The target was the IrrE N-terminal-like domain-containing protein from Domibacillus.

Target sequence: MTYTKTHLEDFVEALYRNMNIDNPEDIDMELIAHRLGIVIDYVDAPSKSVYAAGFVVILVNKQLPPPLQWQDFAHELAHVLRHAGNQNLLPSGLRMMQEWQADHFAAYFCVPGFMLEKIQFPPSLEETILIVSEKFNVMPWFAAARFNQWFNRFFF

Starting minibinder: DVTLKSLRKENDLASGQLFLRKRALQQQKKDGGDKEELQRQIDEVKAAYLAVVKDYLRRAAVVRKEKGLTPDEDD

This is the structural model for those sequences.
Amino acid sequence: MTYTKTHLEDFVEALYRNMNIDNPEDIDMELIAHRLGIVIDYVDAPSKSVYAAGFVVILVNKQLPPPLQWQDFAHELAHVLRHAGNQNLLPSGLRMMQEWQADHFAAYFCVPGFMLEKIQFPPSLEETILIVSEKFNVMPWFAAARFNQWFNRFFF
Amino acid sequence: DVTLKSLRKENDLASGQLFLRKRALQQQKKDGGDKEELQRQIDEVKAAYLAVVKDYLRRAAVVRKEKGLTPDEDD
């Protein structure tokens, strides 16, 4: 487990706790956007974050299935948080988050470690991946990558 | 050359269609459709989803081994 990974887990947990979202079934993309002061707009174009008229807008590609929309939202949220300009709201570890780190943030934000640790998983890795995919509304490969990353931090 | 990124793109295509199919069946069940038949179809889609997970995990492991990556590394 690296220092950067520990800070990101803590930051994500703090975000969710502050929004009173403690379990996967409480996760709602539009509610999260609302509580973070972000406008969502569904467009027929690749997902993107834009800053217009004093508002932060995340454009979500409406052509994508919901898990990919959620993953895109989290990816764009990383960019929004980096651009927020309010350094008092961001831990120092996330102020160092670069645009190349947006996918890394999306994995932690979509599948938070503090929610994962509350789930009792079956012995089968494949069934575990399906559970994570369904509970957190993410694609199977995304669930697999995040679960493996989270699980491996307990083995050095 | 097969990469983890290319495998993920293939996985997105296969699983995206299955995800939409499952959600449509679940909605039909909530709307008062034949619960037993719709549940059977949902179970078939879940089995297909599991097969997609197994295929991705198997192929990703091969790519990681060929590139000398650990289970949590990307290429």

All structures here were computed, as was every verdict on whether an edit strengthened, weakened or maintained binding; nothing was measured.

The first mutant combined S15->M and F19->E on binder helix 1 with K54->Y on helix 2. S15 had rested on target M139 and P140, F19 on target P66 and P67, and K54 on target E126. Computed binding went down sharply, and no reliable pose emerged. Methionine may have been too long for the serine's space, though any of the edits could have contributed.

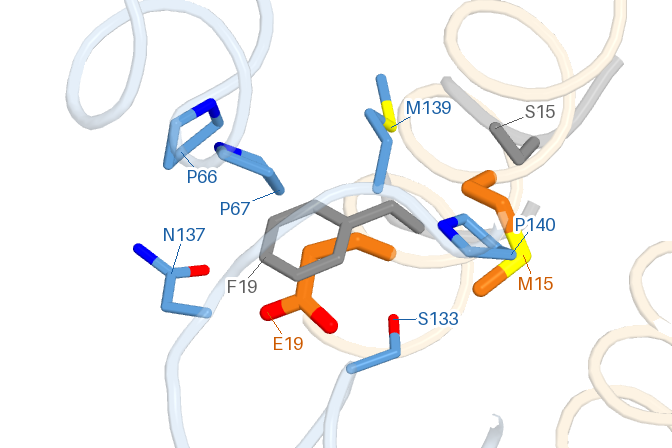
Binder edits S15->M and F19->E overlaid on the parent's pose near target P66, P67, M139 and P140, with old side chains gray, new ones orange and target residues blue. The close-ups each come from a single predicted structure, whose polar contacts are dashed; some don't hold up in repeat predictions, and the text doesn't count them.

Next came L50->E and K54->V, where the leucine had lain against target E126 and E127 and the lysine against E126. The pair was predicted to destabilize the complex severely, leaving its geometry uncertain. Adding a negative charge and removing a positive one beside two target glutamates plausibly caused repulsion.

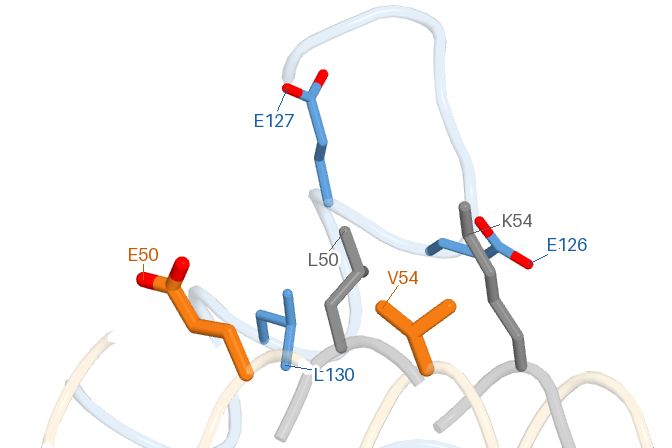
L50->E and K54->V with target E126, E127 and L130.

L57->V shortened a helix 2 residue that touched target L125 and E126, while P71->E replaced a loop proline that grazed target N148. Computed binding was essentially unchanged, so the parent stayed. V57 kept only E126, E71 brushed target N152, and binder L50 picked up target L130. A smaller hydrophobic residue seemed tolerable at 57, perhaps helped by that extra packing.

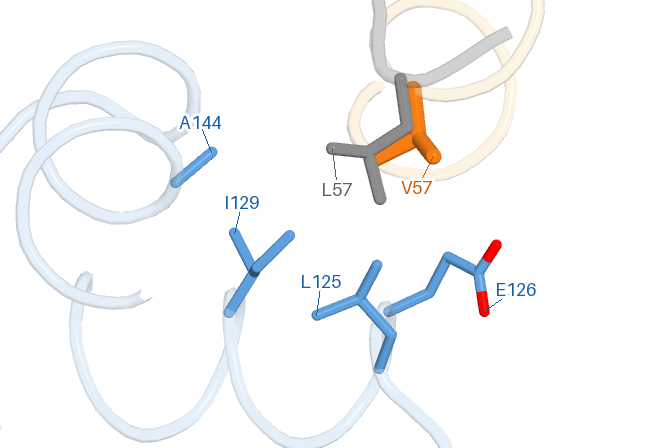
L57->V with target L125, E126 and I129.

Another mutant carried L13->R, S15->A and Y49->E. L13 had no consistent partner, S15 sat on target M139 and P140, and Y49 on target L130. Computed binding went up greatly, and this became the parent. R13 still made no lasting contact, A15 touched P140, and E49 kept L130 while approaching the like charge of target E134. These contacts did not explain the gain. Alanine's helix preference or a more polar residue at 13 may have helped.

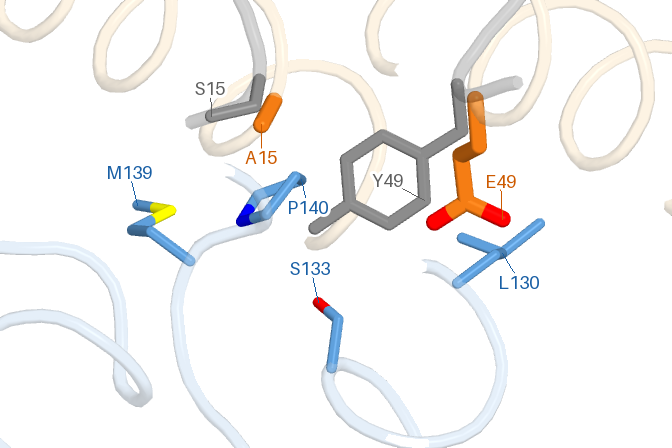
S15->A and Y49->E with target L130, M139 and P140.

On that background, R8->I changed a helix 1 residue lying against target W141, and G16->M filled a position that just reached target P65 and M139. The mutant was predicted to destabilize the complex greatly and could not be placed with confidence. Isoleucine lacks arginine's reach and charge, and methionine may have crowded the target loops.

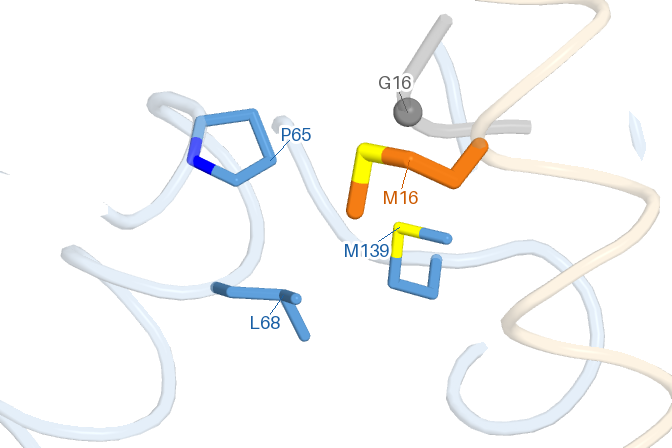
G16->M with target P65, L68 and M139.

R23->K, K54->Y and L57->R followed. R23 had skimmed target P66, K54 had met target E126, and L57 had nestled among target L125, E126 and I129. Computed binding went down steeply, with no dependable pose. Likely costs were a charge in the leucine's largely hydrophobic site and the loss of lysine beside an acid.

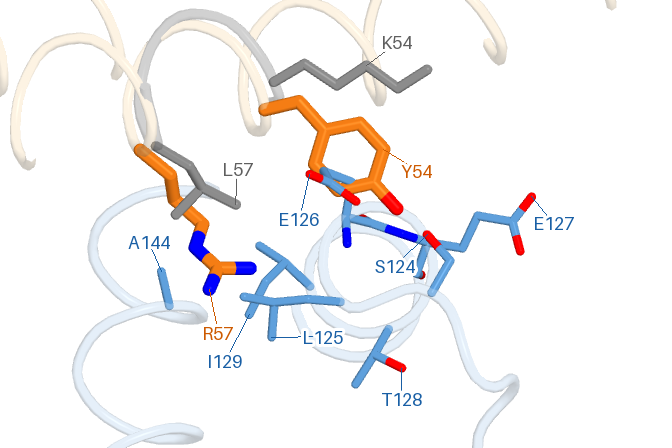
L57->R and K54->Y overlaid on the parent's pose near target L125, E126 and I129.

E49->D and L50->M were conservative edits to neighbors on helix 2. E49 had touched target L130 near E134, and L50 had covered target E126 and E127. Together they were predicted to destabilize the complex by a wide margin. D49 retained L130, while M50 traded E127 for L130. Such modest shifts hardly accounted for the loss, although aspartate's poor helix propensity may have mattered.

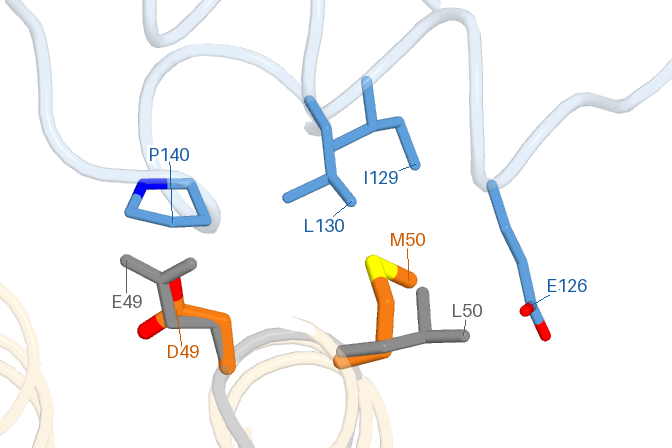
L50->M and E49->D with target E126, I129 and L130, the parent overlaid on the mutant's pose.

G16->E was paired with L50->I. The glycine had been at the edge of target P65 and M139, and the leucine on target E126 and E127. Computed binding went far down. E16 pressed on P65, and I50 touched L130 instead of the glutamates. Binder F19 lost target P66, V53 lost target P140, and L57 lost target E126. Losses on both helices suggested that added bulk at 16 or altered branching at 50 had shifted the binder.

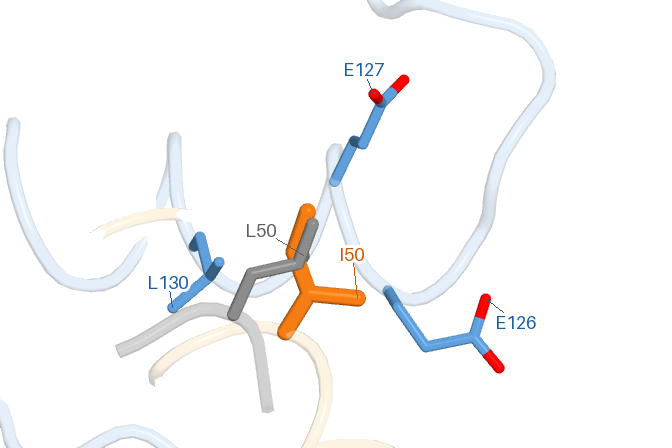
L50->I with target E126, E127 and L130.

Then came D12->E, R23->H and L57->K. D12 had hydrogen-bonded to target W141 and touched target L68 and M139, R23 had lightly met target P66, and L57 had contacted target L125, E126 and I129. Heavy destabilization of the complex was predicted, and the pose was unresolved. Glutamate's extra carbon may have misplaced the hydrogen bond, and position 57 again carried a charge.

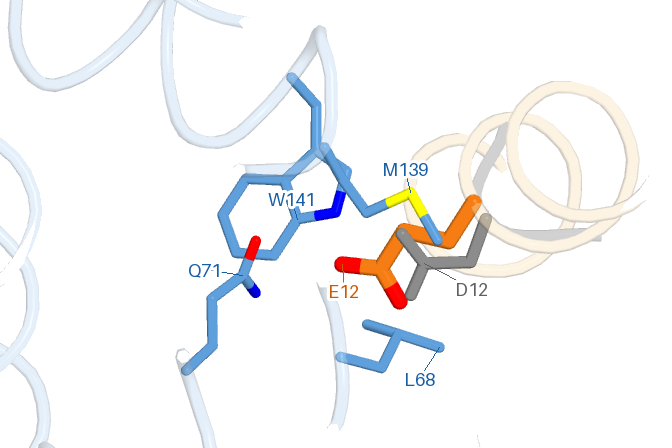
D12->E overlaid on the parent's pose near target L68, M139 and W141.

F19->Y and R23->E addressed the target's proline loop, where F19 lay across P66 and P67 and R23 grazed P66. Computed binding held about level, and neither edit was kept. Y19 preserved both contacts and hydrogen-bonded to target N137, while E23 had no regular partner. The small gain and loss may have cancelled.

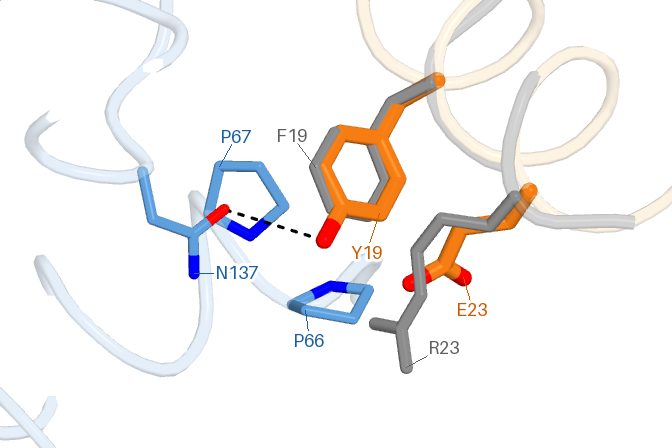
F19->Y and R23->E with target P66, P67 and N137.

R8->M and L57->I altered the residue on target W141 and the one among target L125, E126 and I129. The complex was predicted to be strongly destabilized. M8 still met W141, I57 kept L125 and E126 but not I129, and binder L20 reached target P65. With so much packing intact, one possible explanation was the loss of arginine's positive charge, which can interact favorably with an aromatic ring.

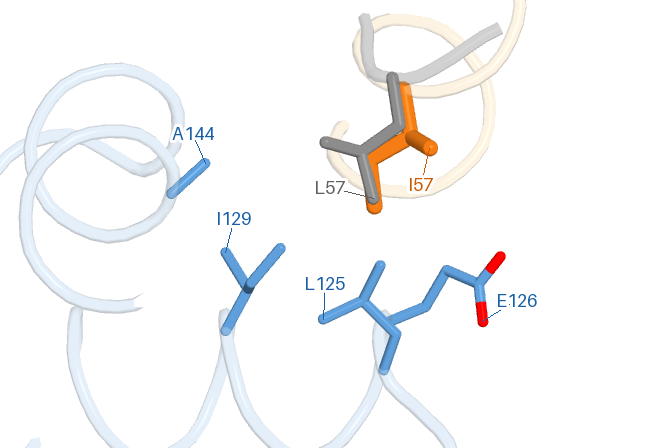
L57->I with target L125, E126 and I129.

D12->N and F19->D came next. D12 had touched target L68 and M139 and hydrogen-bonded to target W141, while F19 had spanned target P66 and P67. This mutant was predicted to stabilize the complex and became the parent. N12 kept L68 and the hydrogen bond, and D19 touched only P67. Binder R23 now settled against P66 and hydrogen-bonded to target N137. Aspartate, a helical turn away, may have made room for the arginine and steadied it, while asparagine preserved the original reach at 12 without a charge.

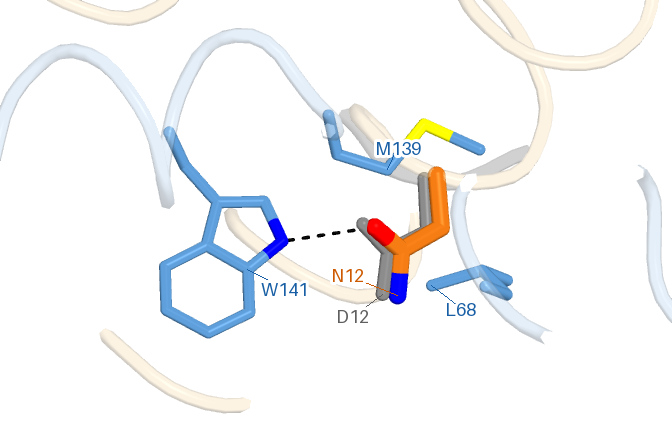
D12->N with target L68, M139 and W141.

K22->L replaced the helix 1 lysine that formed a salt bridge with target E134, and L57->E replaced the leucine against target L125 and E126. Computed binding went down drastically, and no trustworthy placement was found. The edits probably exchanged an attraction at E134 for a repulsion at E126.

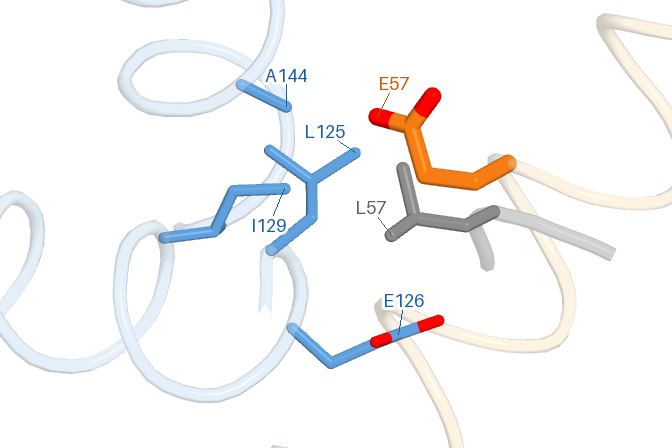
L57->E with target L125, E126 and I129.

In the mutant with K22->R and V53->N, the old lysine had paired with target E134, and the valine had sat among target E126, I129, L130 and P140. Computed binding went down. R22 formed no stable contact, and N53 kept only P140. Binder L20, K54 and Y56 gained target P66, L130 and P140, respectively, but binder N11 lost its hold on target W141 and A15 left P140. A polar residue in this hydrophobic hollow may have reseated the binder, and keeping the charge at 22 did not keep the salt bridge.

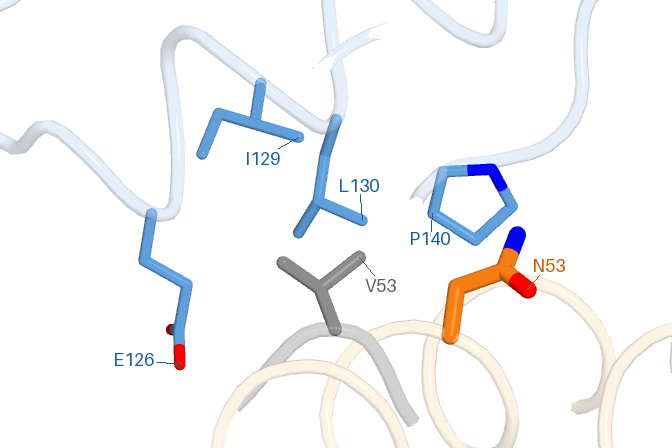
V53->N with target E126, I129, L130 and P140.

R8->F, D19->F and Y56->L were tried together. R8 and Y56 had both leaned on target W141, and D19 on target P67. They were predicted to destabilize the complex badly, with no convincing pose. Changing the tryptophan's partners on both helices at once may have disrupted a shared anchor.

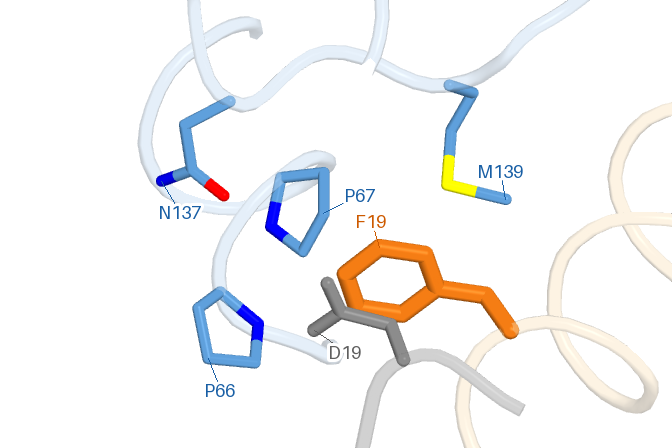
D19->F with target P66, P67 and N137.

Another mutant contained R23->P, L50->I and L57->D. R23 had engaged target P66 and N137, L50 target E126, E127 and L130, and L57 target L125 and E126. Computed binding went down very substantially, and the arrangement was uncertain. Proline could have broken helix 1 as well as removing a hydrogen bond, while aspartate put an acid beside E126.

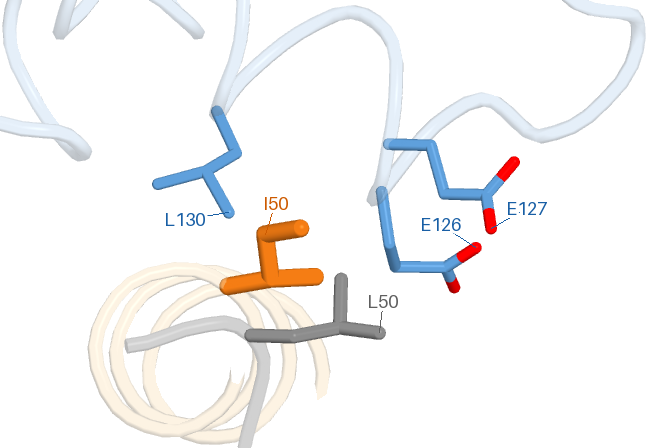
L50->I overlaid on the parent's pose near target E126, E127 and L130.

D19->F was then combined with Y56->F, changing residues that touched target P67 and W141, respectively. The pair was predicted to destabilize the complex. F19 covered P66 and P67 and F56 stayed on W141, but binder R23 lost both P66 and its hydrogen bond to target N137. This supported the idea that a ring at 19 competed with the arginine, although the missing hydroxyl at 56 could also have mattered.

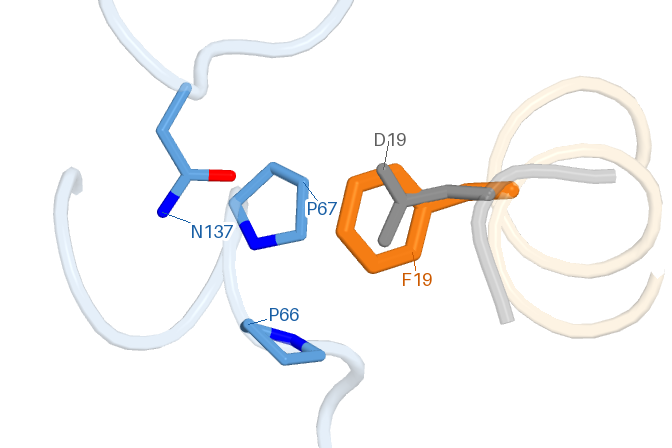
D19->F with target P66, P67 and N137.

N11->L and K54->H followed. N11 had lain against target W141 and hydrogen-bonded to its backbone, and K54 had rested on target E126. Computed binding went down a long way. L11 touched target P140 and W141, and H54 hydrogen-bonded to E126. These contacts apparently could not make up for the backbone bond, lysine's full charge, or both.

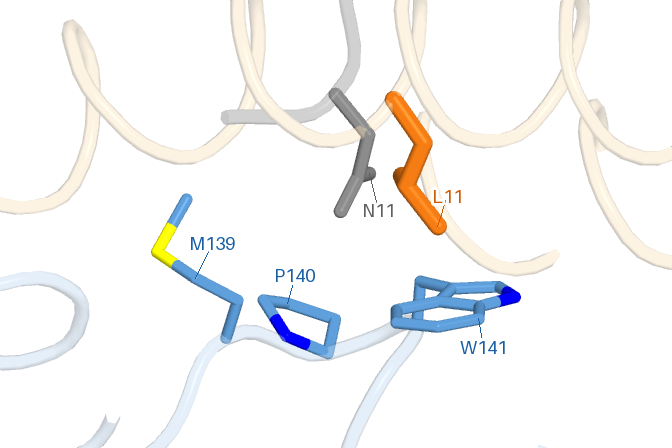
N11->L with target M139, P140 and W141.

K46->E and E49->Y changed successive turns of helix 2. K46 had only brushed target L130 and E134, and E49 had touched L130. The edits were predicted to stabilize the complex and were kept. Y49 spread over L130 and target P140 and hydrogen-bonded to target S133, which probably outweighed placing E46 near the like charge of E134. The tyrosine's return also suggested that the earlier large gain had owed more to L13->R or S15->A.

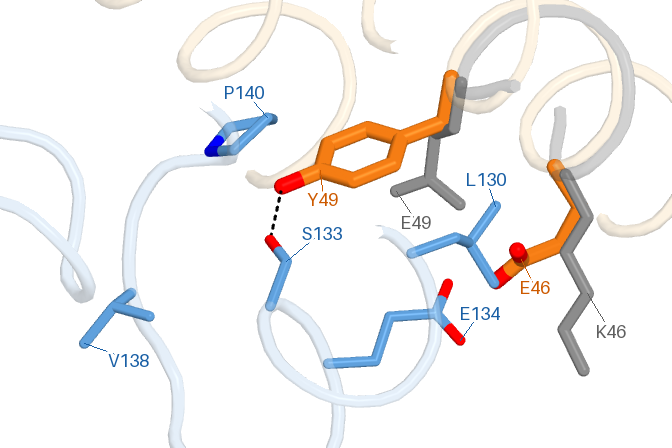
E49->Y and K46->E with target L130, S133, E134 and P140.

That mutant was the best overall, with computed binding far above the start and a confidently predicted interface. It carried D12->N, L13->R, S15->A, F19->D and K46->E, with the original Y49 restored.

Final sequence: DVTLKSLRKENNRAAGQLDLRKRALQQQKKDGGDKEELQRQIDEVEAAYLAVVKDYLRRAAVVRKEKGLTPDEDD

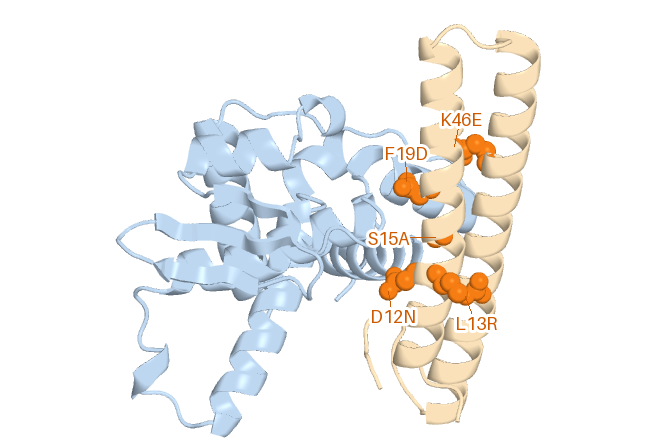
The whole final complex, with the target pale blue, the binder pale orange and side chains that differ from the start as orange spheres.

Since edits always came in groups, preferences at single positions remain inferences. The predictions favor surrounding target W141 with binder R8, Y56 and short hydrogen-bonding residues at 11 and 12, while keeping 15 and 16 small. Against the target helix from L125 to E134, they favor hydrophobic L50 and V53, leucine or valine at 57, and tyrosine at 49 reaching S133. They also favor binder K54 beside target E126, K22 paired with target E134, and aspartate at 19 with R23 reaching target P66 and N137. They argue against bulk at 15 or 16, hydrophobic replacements at 8 or 11, a polar residue at 53, any charge at 57, and even conservative swaps at 50.